# Fitting an antibody to ribosomal protein bL25

A surface that mixes opposite charges with exposed hydrocarbon poses a chemical problem: a binder must cover the nonpolar groups while replacing the water it strips from the polar ones. The large ribosomal subunit protein bL25 (rplY) of Marinomonas sp. presented such a surface to an antibody Fv. All structures and outcomes here were computed, and no binding was measured.

Target sequence: MSLSINAVARTQEGKGASRRLRNEGLVPAVIYGGETAPVSISFKDNELLKAVGTPGFLTGLVEVTVEGKTEQVLVKALQRHPSTGAVMHMDLQRAQADKAITTRVPLSFINAAQSEGVSKQGGRLTVESKLAEVRCLPANLPEVLTVDVIKGQLDQIFHLSDVILPEGVELVSLLKGEDHDQPIARIGKSKR

Starting antibody: VH: QVQLVQSGAEVKKPGASVKLSCKASGYTFTDYYINWVRQAPGKGLEWIARINPNSGGTYYNEKFKGRATLTADKSTSTAYMQLSSLRSEDTAVYFCARDTYYYDSSGYDEYFDYWGQGTTVTVSS VL: DIVMTQSPSSLSASVGDRVTITCKASQDITDYVAWYQQKPGKAPKALIYAASSLQSGVPDRFTGSGSGTDFTLTISSLQPEDFADYFCQQSYSTPYTFGGGTKVEIK

Predicted complex (target, then binder):
């Protein structure tokens, strides 16, 4: 299920124009990417606040409707006011069905308690990376990637290559070669 | 200060091999990958391969696999590239470059922060 | 292989001019882009990494921007020492690839 939000097109850009939009209860944003020119838009502050608080909005595909036309996008950058936390600006990347996208996806480590390393050998799972950067077509974007540590032993290190990948999903670090197979978790003895 | 000092110009005949050197100083040699990049006259840059000087592990551009061989000598802080079966198309300036790759889960900062001065290799009959 | 399409291939400018060079990747590479300066007979020198981060010792008149597929290098006020070749490089996936370069010449 994709999340959706309405936006309006805008013609004025720059620091002064953006400040005026925010004073009128609007948040400036840009949709870029694909084969069409970047589009400057704005969101109603109250609608955007609600959307940002919704799980999956900042990490998944979002449908944005501008003047009756709907596009799928990913939130690529979000600027917040340093003292109030209010959203000041958003960068949105178009997700075209036939073009691969790159984004970060949460890692979920399962079955640690049942592993021999933890249950029998006095180990504890330490997670070193909570996200992994993936490349896939928009339709293949997973909400989470799983690492099954059921067979983990004491002193075992898990790497990006241990991530269970759905069809059509690649880990970006591994596109640089096997020497980029970074550790993501380990089963080690309790702190000494 | 980081320096990569490369060996001198080479003139070779087609079919020969060449071995180029790249001596590093001013940093811990084994902490950073060394990449090799070439530039043919009037042409752009072309990545050849990289080596991890600590492990000796290598990764080659498929275009050069089988002809390029990278090695490193920890005791002299020197990386080497051998290119065999030379052709006139291999005439170029060959650079070594330090890779900023660090054992970091992000991987975002990988680029070549320091380059050697280049070694001209000329292949002609 | 990821193709980096750089434009223009050359430009002429005067000292003090604002210069903009663009690089387009054949696919989304997020911000895995570096920019280099190369003077005749010399090795390349890193200017920008991670699309927008300034390399240590590089003047702040150099700025990089972009994410995804479209990237720019801007020199805000061209200096005599800035007449050189410039090129982008992607480090998203191997083989690492470079733009075709931009020659910046004095007018």
């Amino acid at each position: 299920m994709s999340l959706s939000i309405n936006a309006v097109a805008r013609t004025q850009e720059g620091k002064g124009a953006s400040r005026r939009l925010r004073n009128e209860g609007l948040v400036p944003a840009v949709i870029y990417g694909g084969e069409t020119a970047p589009v400057s838009i704005s969101f109603k502050d109250n609608e955007l606040l609600k959307a940002v608080g919704t799980p999956g909005f900042l990490t998944g595909l979002v449908e944005v409707t501008v003047e009756g036309k709907t596009e799928q996008v990913l939130v690529k950058a979000l600027q917040r006011h340093p003292s109030t936390g209010a959203v000041m600006h958003m960068d949105l990347q178009r997700a075209q069905a036939d073009k691969a996208i790159t984004t970060r996806v949460p890692l979920s480590f399962i079955n640690a308690a049942q592993s021999e390393g933890v249950s029998k050998q006095g180990g504890r799972l330490t997670v070193e990376s909570k996200l992994a950067e993936v490349r896939c077509l928009p339709a293949n974007l997973p909400e989470v990637l799983t690492v099954d540590v059921i067979k983990g032993q004491l002193d075992q290190i898990f790497h990006l290559s241990d991530v269970i990948l759905p069809e059509g999903v690649e880990l970006v670090s591994l596109l640089k070669g096997e020497d980029h197979d970074q550790p993501i978790a380990r089963i080690g003895k309790s702190k000494r | 200060q980081v320096q990569l000092v490369q060996s001198g110009a080479e003139v070779k005949k087609p079919g020969a091999s060449v071995k180029l050197s790249c001596k590093a100083s001013g940093y811990t040699f084994t902490d950073y990958y060394i990449n090799w990049v070439r530039q043919a006259p009037g042409k752009g840059l072309e990545w050849i391969a990289r080596i991890n000087p600590n492990s000796g592990g290598t990764y080659y551009n498929e275009k050069f696999k089988g002809r390029a061989t990278l090695t490193a000598d920890k005791s002299t802080s020197t990386a080497y590239m051998q290119l065999s079966s030379l052709r006139s198309e291999d005439t170029a300036v060959y650079f070594c470059a330090r890779d900023t790759y660090y054992y970091d889960s992000s991987g975002y900062d990988e680029y070549f922060d320091y380059w050697g001065q280049g070694t001209t290799v000329t292949v002609s009959s | 292989d990821i193709v980096m399409t750089q434009s223009p291939s050359s430009l002429s400018a005067s000292v003090g001019d604002r210069v903009t060079i663009t690089c387009k990747a054949s696919q989304d590479i997020t911000d895995y882009v570096a920019w280099y300066q190369q003077k005749p007979g010399k090795a390349p020198k890193a200017l920008i990494y991670a699309a927008s981060s300034l390399q240590s010792g590089v003047p702040d008149r150099f700025t990089g921007s972009g994410s995804g597929t479209d990237f720019t290098l801007t020199i805000s006020s061209l200096q005599p020492e800035d007449f050189a070749d410039y090129f982008c490089q992607q480090s998203y996936s191997t083989p690492y690839t470079f733009g075709g370069g931009t020659k910046v010449e004095i007018k």

Numbering is sequential along each chain. Antibody residues are labelled heavy or light, and unlabelled residues belong to the target. Each variant was built on the best design so far, called the baseline.

## The target loop and neighbouring strands

Initially, the heavy chain lay along the target from Lys176 through the loop ending at Pro183. The light chain spanned strand residues Thr102, Glu133 and Arg135 and helical residues Val172, Leu175 and Lys176.

The first variant had asparagine in place of heavy Arg50, tyrosine in place of heavy Glu110, glutamine in place of light Ser93 and glutamate in place of light Thr94. It was predicted to destabilize the complex greatly. Heavy Arg50 had paired with Asp179, and heavy Glu110 with Lys176. Losing those salt bridges plausibly contributed, but the new pose was too uncertain to interpret.

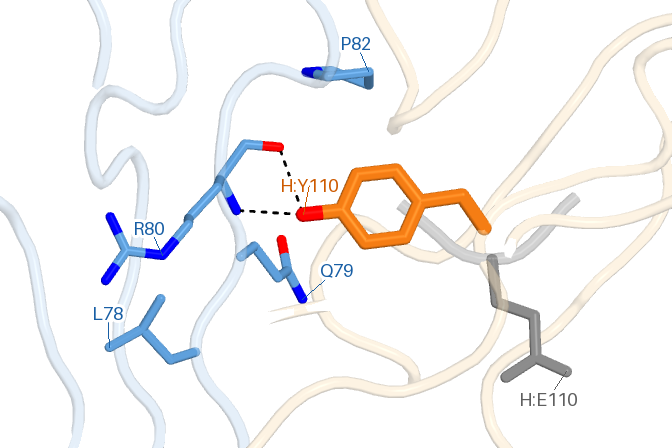
Tyrosine (orange) in place of heavy Glu110 (gray, overlaid on the new pose), with target Leu78, Gln79, Arg80 and Pro82 (blue). Here and below, any dashes link polar atoms that lie close in one sampled model; the description keeps to bonds found in a majority of the models.

Next came leucine in place of heavy Tyr103, threonine in place of light Asp28 and leucine in place of light Thr94. There was reason to expect far weaker binding. The original residues had, respectively, rested against Gln182 and Pro183, hydrogen-bonded to Gln93, and held the Leu175 backbone. No reliable pose emerged, and no single substitution could be blamed.

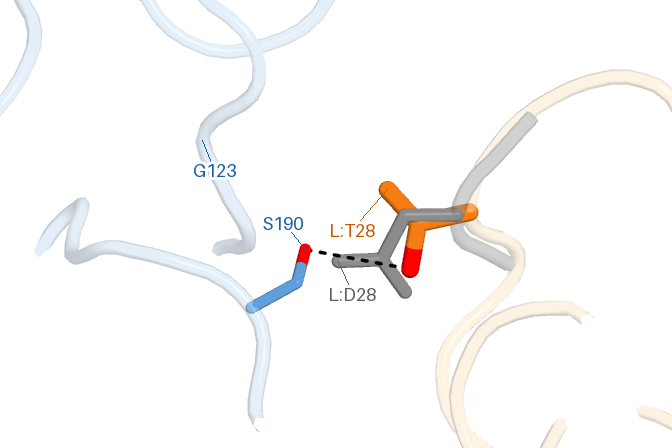
Threonine in place of light Asp28, binders overlaid, with target Gly123 and Ser190.

Another variant put serine in place of both light Thr30 and light Asp31, and tryptophan in place of light Tyr92. Benchmarked against the baseline, it ranked far lower for predicted binding. Light Tyr92 had hydrogen-bonded to Thr102 while nestling against Arg135, Val172 and Leu175. A larger ring may have fitted poorly, although the complex could not be modelled dependably. The starting antibody remained the baseline.

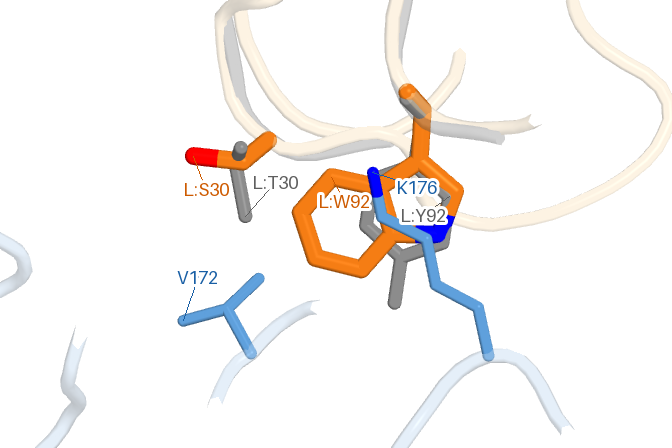
Tryptophan in place of light Tyr92 and serine in place of light Thr30, binders overlaid, with target Val172 and Lys176.

## Around Glu133 and Glu178

Serine in place of light Thr30 and light Asp31 was then combined with lysine in place of heavy Asp31 and heavy Gly57, and aspartate in place of light Ser93. The computed outcome was positive for binding, and this variant became the baseline.

Heavy Lys57 formed a salt bridge with Glu178, where glycine had offered no side chain. Light Ser30 stayed against Thr102 and added a hydrogen bond to Glu133, while the other substitutions brought no new contacts. Heavy Tyr33 and heavy Asn52 gained hydrogen bonds to Asp179. Partnering these carboxylates may have outweighed the loss of the heavy Arg50 salt bridge and the bonds from light Thr94 to Leu175.

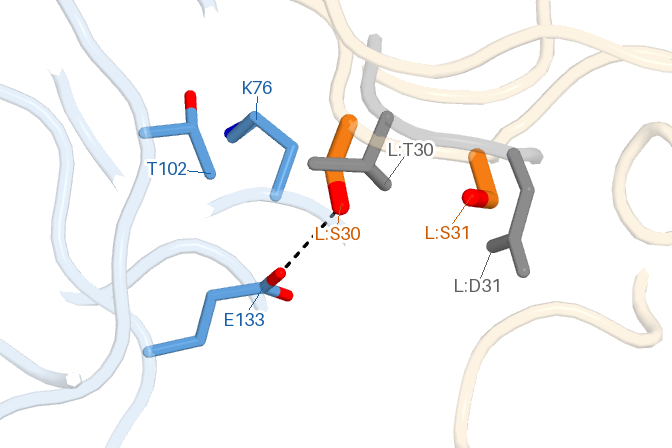
Serine in place of light Thr30 and light Asp31, with target Lys76, Thr102 and Glu133.

## The heavy CDR3 loop

The next variant carried histidine in place of heavy Asn52, heavy Tyr101 and heavy Tyr108, with tyrosine in place of heavy Ser106. It was predicted to stick about as well as the baseline and was not retained. Heavy Tyr106 gained contact from His180 through Pro183, but heavy His52 lost the bond to Asp179, and heavy His108 kept Glu133 while losing Arg104. These changes may have cancelled.

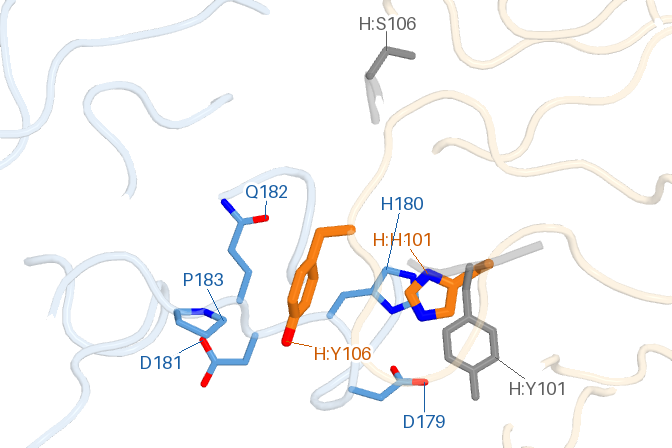
Tyrosine in place of heavy Ser106 and histidine in place of heavy Tyr101, binders overlaid, with target Asp179 through Pro183.

With tryptophan in place of heavy Tyr108 and serine in place of heavy Asp109, the antibody lost to the baseline on modelled affinity. The tyrosine had hydrogen-bonded to Arg104 and Glu133, whereas tryptophan only leaned on Arg104. That exchange may have been costly, though heavy position 109, without lasting target contact, could also have influenced loop shape.

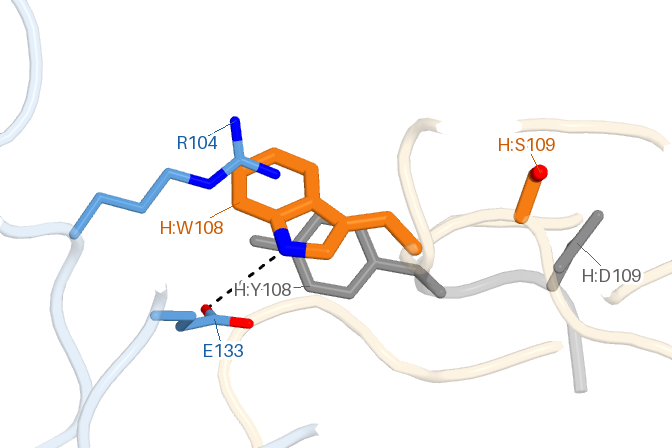
Tryptophan in place of heavy Tyr108 and serine in place of heavy Asp109, with target Arg104 and Glu133.

Glycine in place of heavy Ser106, leucine in place of heavy Gly107 and asparagine in place of light Asp93 were together predicted to destabilize the complex, and were discarded. Light Asn93 still touched Leu175. Light Asp28 lost a backbone bond to Thr102, but other contacts appeared, leaving no clear explanation.

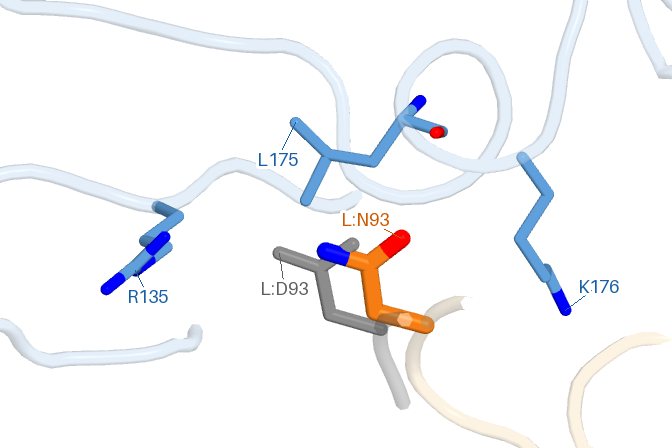
Asparagine in place of light Asp93, with target Arg135, Leu175 and Lys176.

## The light chain around Arg135

A further variant had threonine in place of heavy Tyr102, proline in place of heavy Asp109, and glutamate in place of both light Gln27 and light Asp93. There was reason to expect stronger binding, and it became the baseline.

Light Gln27 had only grazed Arg135; now both glutamates formed salt bridges with it. Being one methylene longer than aspartate probably let light Glu93 reach that charge while remaining against Leu175. Elsewhere, heavy Arg50 regained its salt bridge and heavy Glu110 lost its own. The new heavy residues made no persistent contact, but indirect contributions could not be excluded.

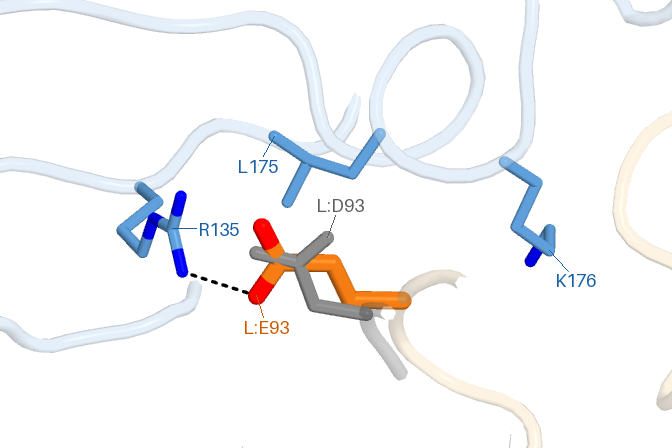
Glutamate in place of light Asp93, with target Arg135, Leu175 and Lys176.

Histidine in place of heavy Tyr101, with glutamine in place of light Glu93, ranked about level for predicted binding, so the baseline stood. Histidine preserved packing on His180 but lost a bond to Gln182. Glutamine kept Leu175 and hydrogen-bonded to Arg135, suggesting that a neutral side chain of equal reach could serve.

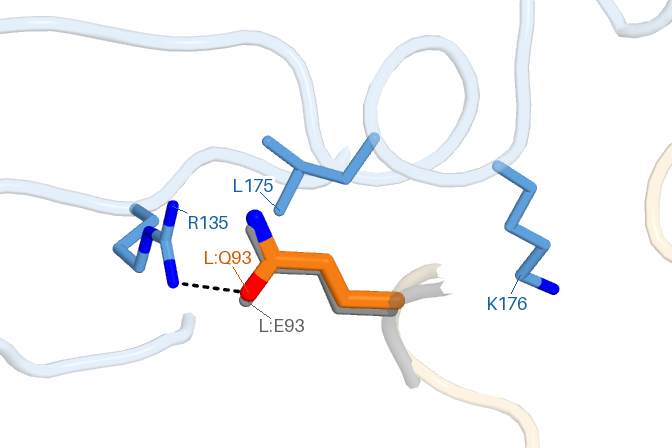
Glutamine in place of light Glu93, with target Arg135, Leu175 and Lys176.

Tryptophan in place of both heavy Tyr101 and light Tyr92 was tried with glutamine in place of light Glu27. The computed outcome was strongly negative for binding. No trustworthy pose resulted. A charged partner of Arg135 had been removed, but suspicion also fell on light Trp92, which had accompanied a large decline before.

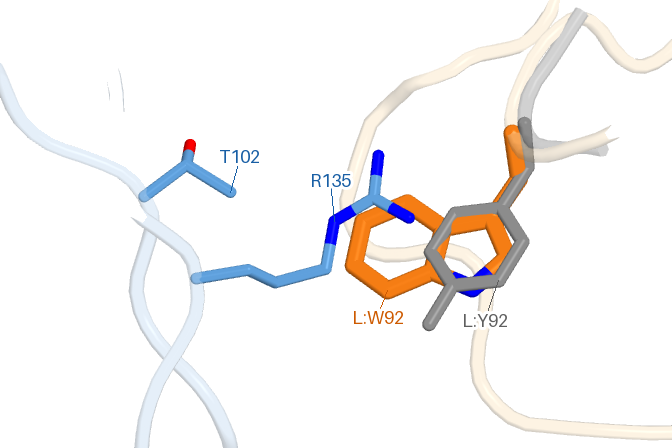
Tryptophan in place of light Tyr92, binders overlaid, with target Thr102 and Arg135.

## Along His180 and Gln182

The antibody bearing tryptophan in place of heavy Tyr101, proline in place of heavy Ser106 and phenylalanine in place of heavy Tyr108 was predicted to stick slightly better, and became the baseline. Tryptophan lay against His180 and proline against Gln182, although both gave up hydrogen bonds to Gln182. Heavy Tyr108 had by then lost steady contact, and phenylalanine made none. The small gain might have reflected packing or the restored salt bridge from heavy Glu110 to Lys176.

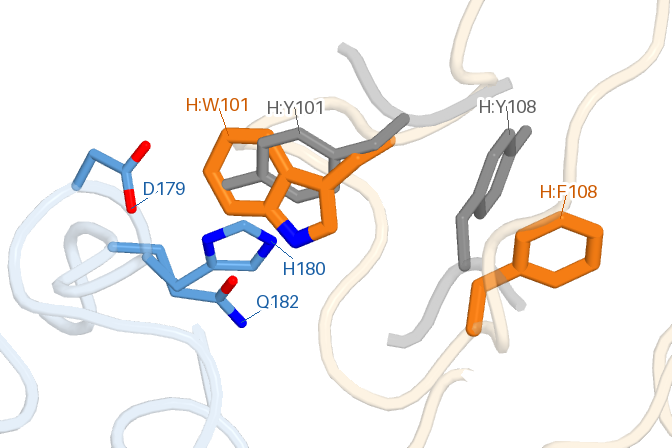
Tryptophan in place of heavy Tyr101 and phenylalanine in place of heavy Tyr108, with target Asp179, His180 and Gln182.

Proline in place of heavy Ser105 roughly tied on modelled affinity and was not kept. Neither residue engaged the target steadily. New contacts between heavy Tyr103 and Asp181 may have offset losses at Lys176.

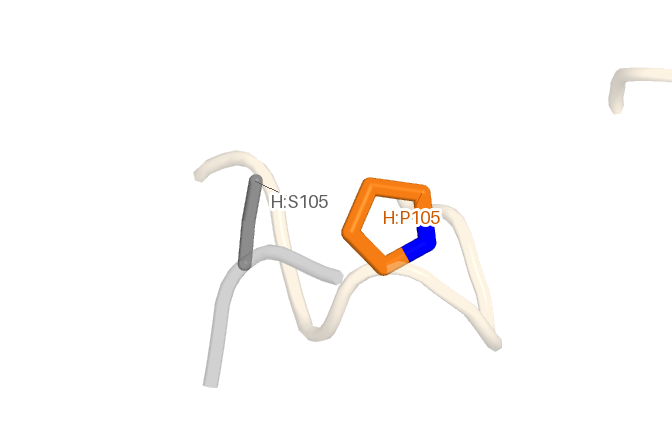
Proline in place of heavy Ser105, binders overlaid, with no target residue near enough to draw.

Restoring serine in place of heavy Pro106 left the predicted stability of the complex about unchanged, and the baseline was retained. Packing on Gln182 dwindled to a glancing touch, suggesting that proline alone had not produced the earlier gain.

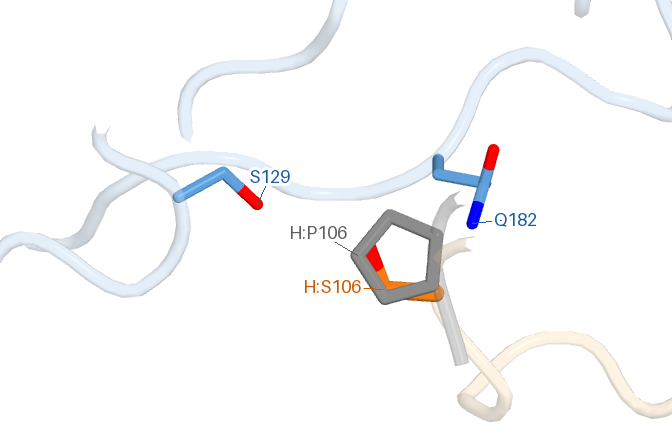
Serine in place of heavy Pro106, with target Ser129 and Gln182.

## The Val172 patch and heavy-chain rim

With glutamine in place of light Tyr92, there was reason to expect far weaker binding. Glutamine kept the hydrogen bond to Thr102 and contact with Val172, but lost packing against Thr102, Arg135 and Leu175. This lone substitution isolated the position's importance and suggested that hydrogen bonding could not replace the broad aromatic ring.

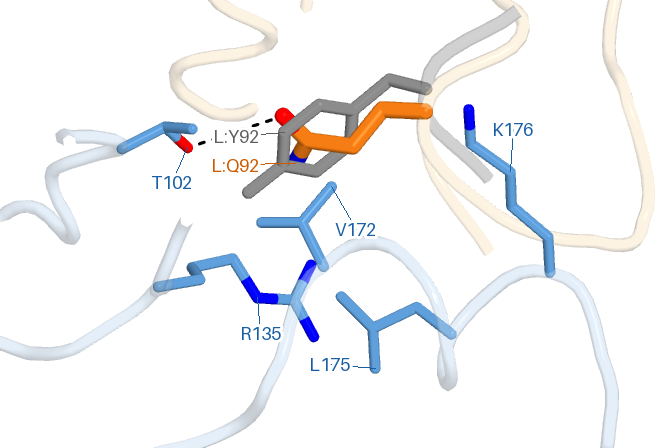
Glutamine in place of light Tyr92, with target Thr102, Arg135, Val172, Leu175 and Lys176.

Threonine in place of heavy Ser55, glutamate in place of heavy Asp104 and serine in place of heavy Pro106 together ranked about equally with the baseline for predicted binding, and were not adopted. None of the new residues held a lasting contact, and losing the proline's packing on Gln182 again seemed to matter little.

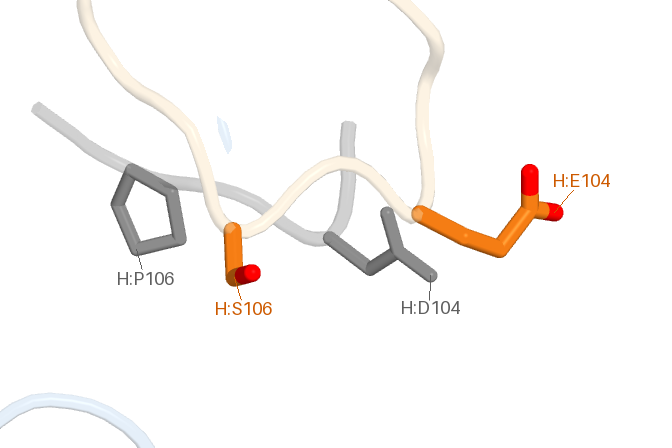
Serine in place of heavy Pro106 and glutamate in place of heavy Asp104, binders overlaid, with no target residue near enough to draw.

## The whole interface

The best design was the variant that introduced heavy Trp101, Pro106 and Phe108. It inherited heavy Lys31, Lys57, Thr102 and Pro109, and light Glu27, Ser30, Ser31 and Glu93. It ranked far above the start for predicted binding, with moderate confidence in its interface.

Final antibody: VH: QVQLVQSGAEVKKPGASVKLSCKASGYTFTKYYINWVRQAPGKGLEWIARINPNSGKTYYNEKFKGRATLTADKSTSTAYMQLSSLRSEDTAVYFCARDTWTYDSPGFPEYFDYWGQGTTVTVSS VL: DIVMTQSPSSLSASVGDRVTITCKASEDISSYVAWYQQKPGKAPKALIYAASSLQSGVPDRFTGSGSGTDFTLTISSLQPEDFADYFCQQSYETPYTFGGGTKVEIK

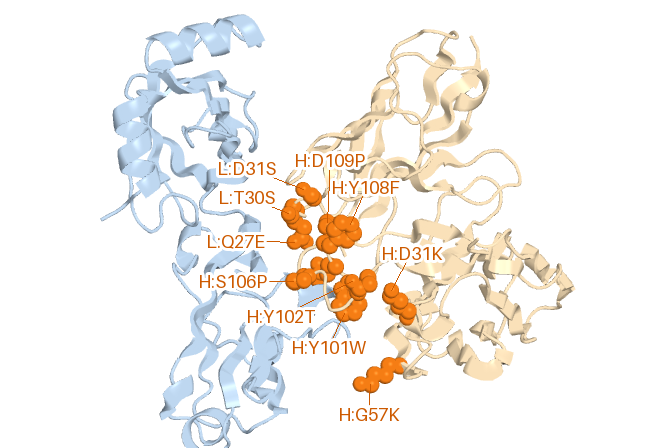
The final complex, with the target pale blue, the antibody pale orange and substituted side chains as orange spheres.

Most clearly, the predictions favored tyrosine at light 92, bridging the target's strands and helix. Evidence from combined substitutions supported glutamate at light 27 and glutamate or glutamine at light 93 facing Arg135, serine at light 30 facing Glu133, and an aromatic ring at heavy 101 against His180. Lysine at heavy 57 was less certain, since its Glu178 contact did not persist.

The predictions also favored keeping heavy Arg50 and heavy Glu110 opposite Asp179 and Lys176, and light Thr94 beside Leu175, although these were only replaced in groups. Heavy positions 105 and 106 accepted serine or proline. The choices to avoid were glutamine at light 92, probably tryptophan there, and tryptophan at heavy 108 combined with serine at heavy 109.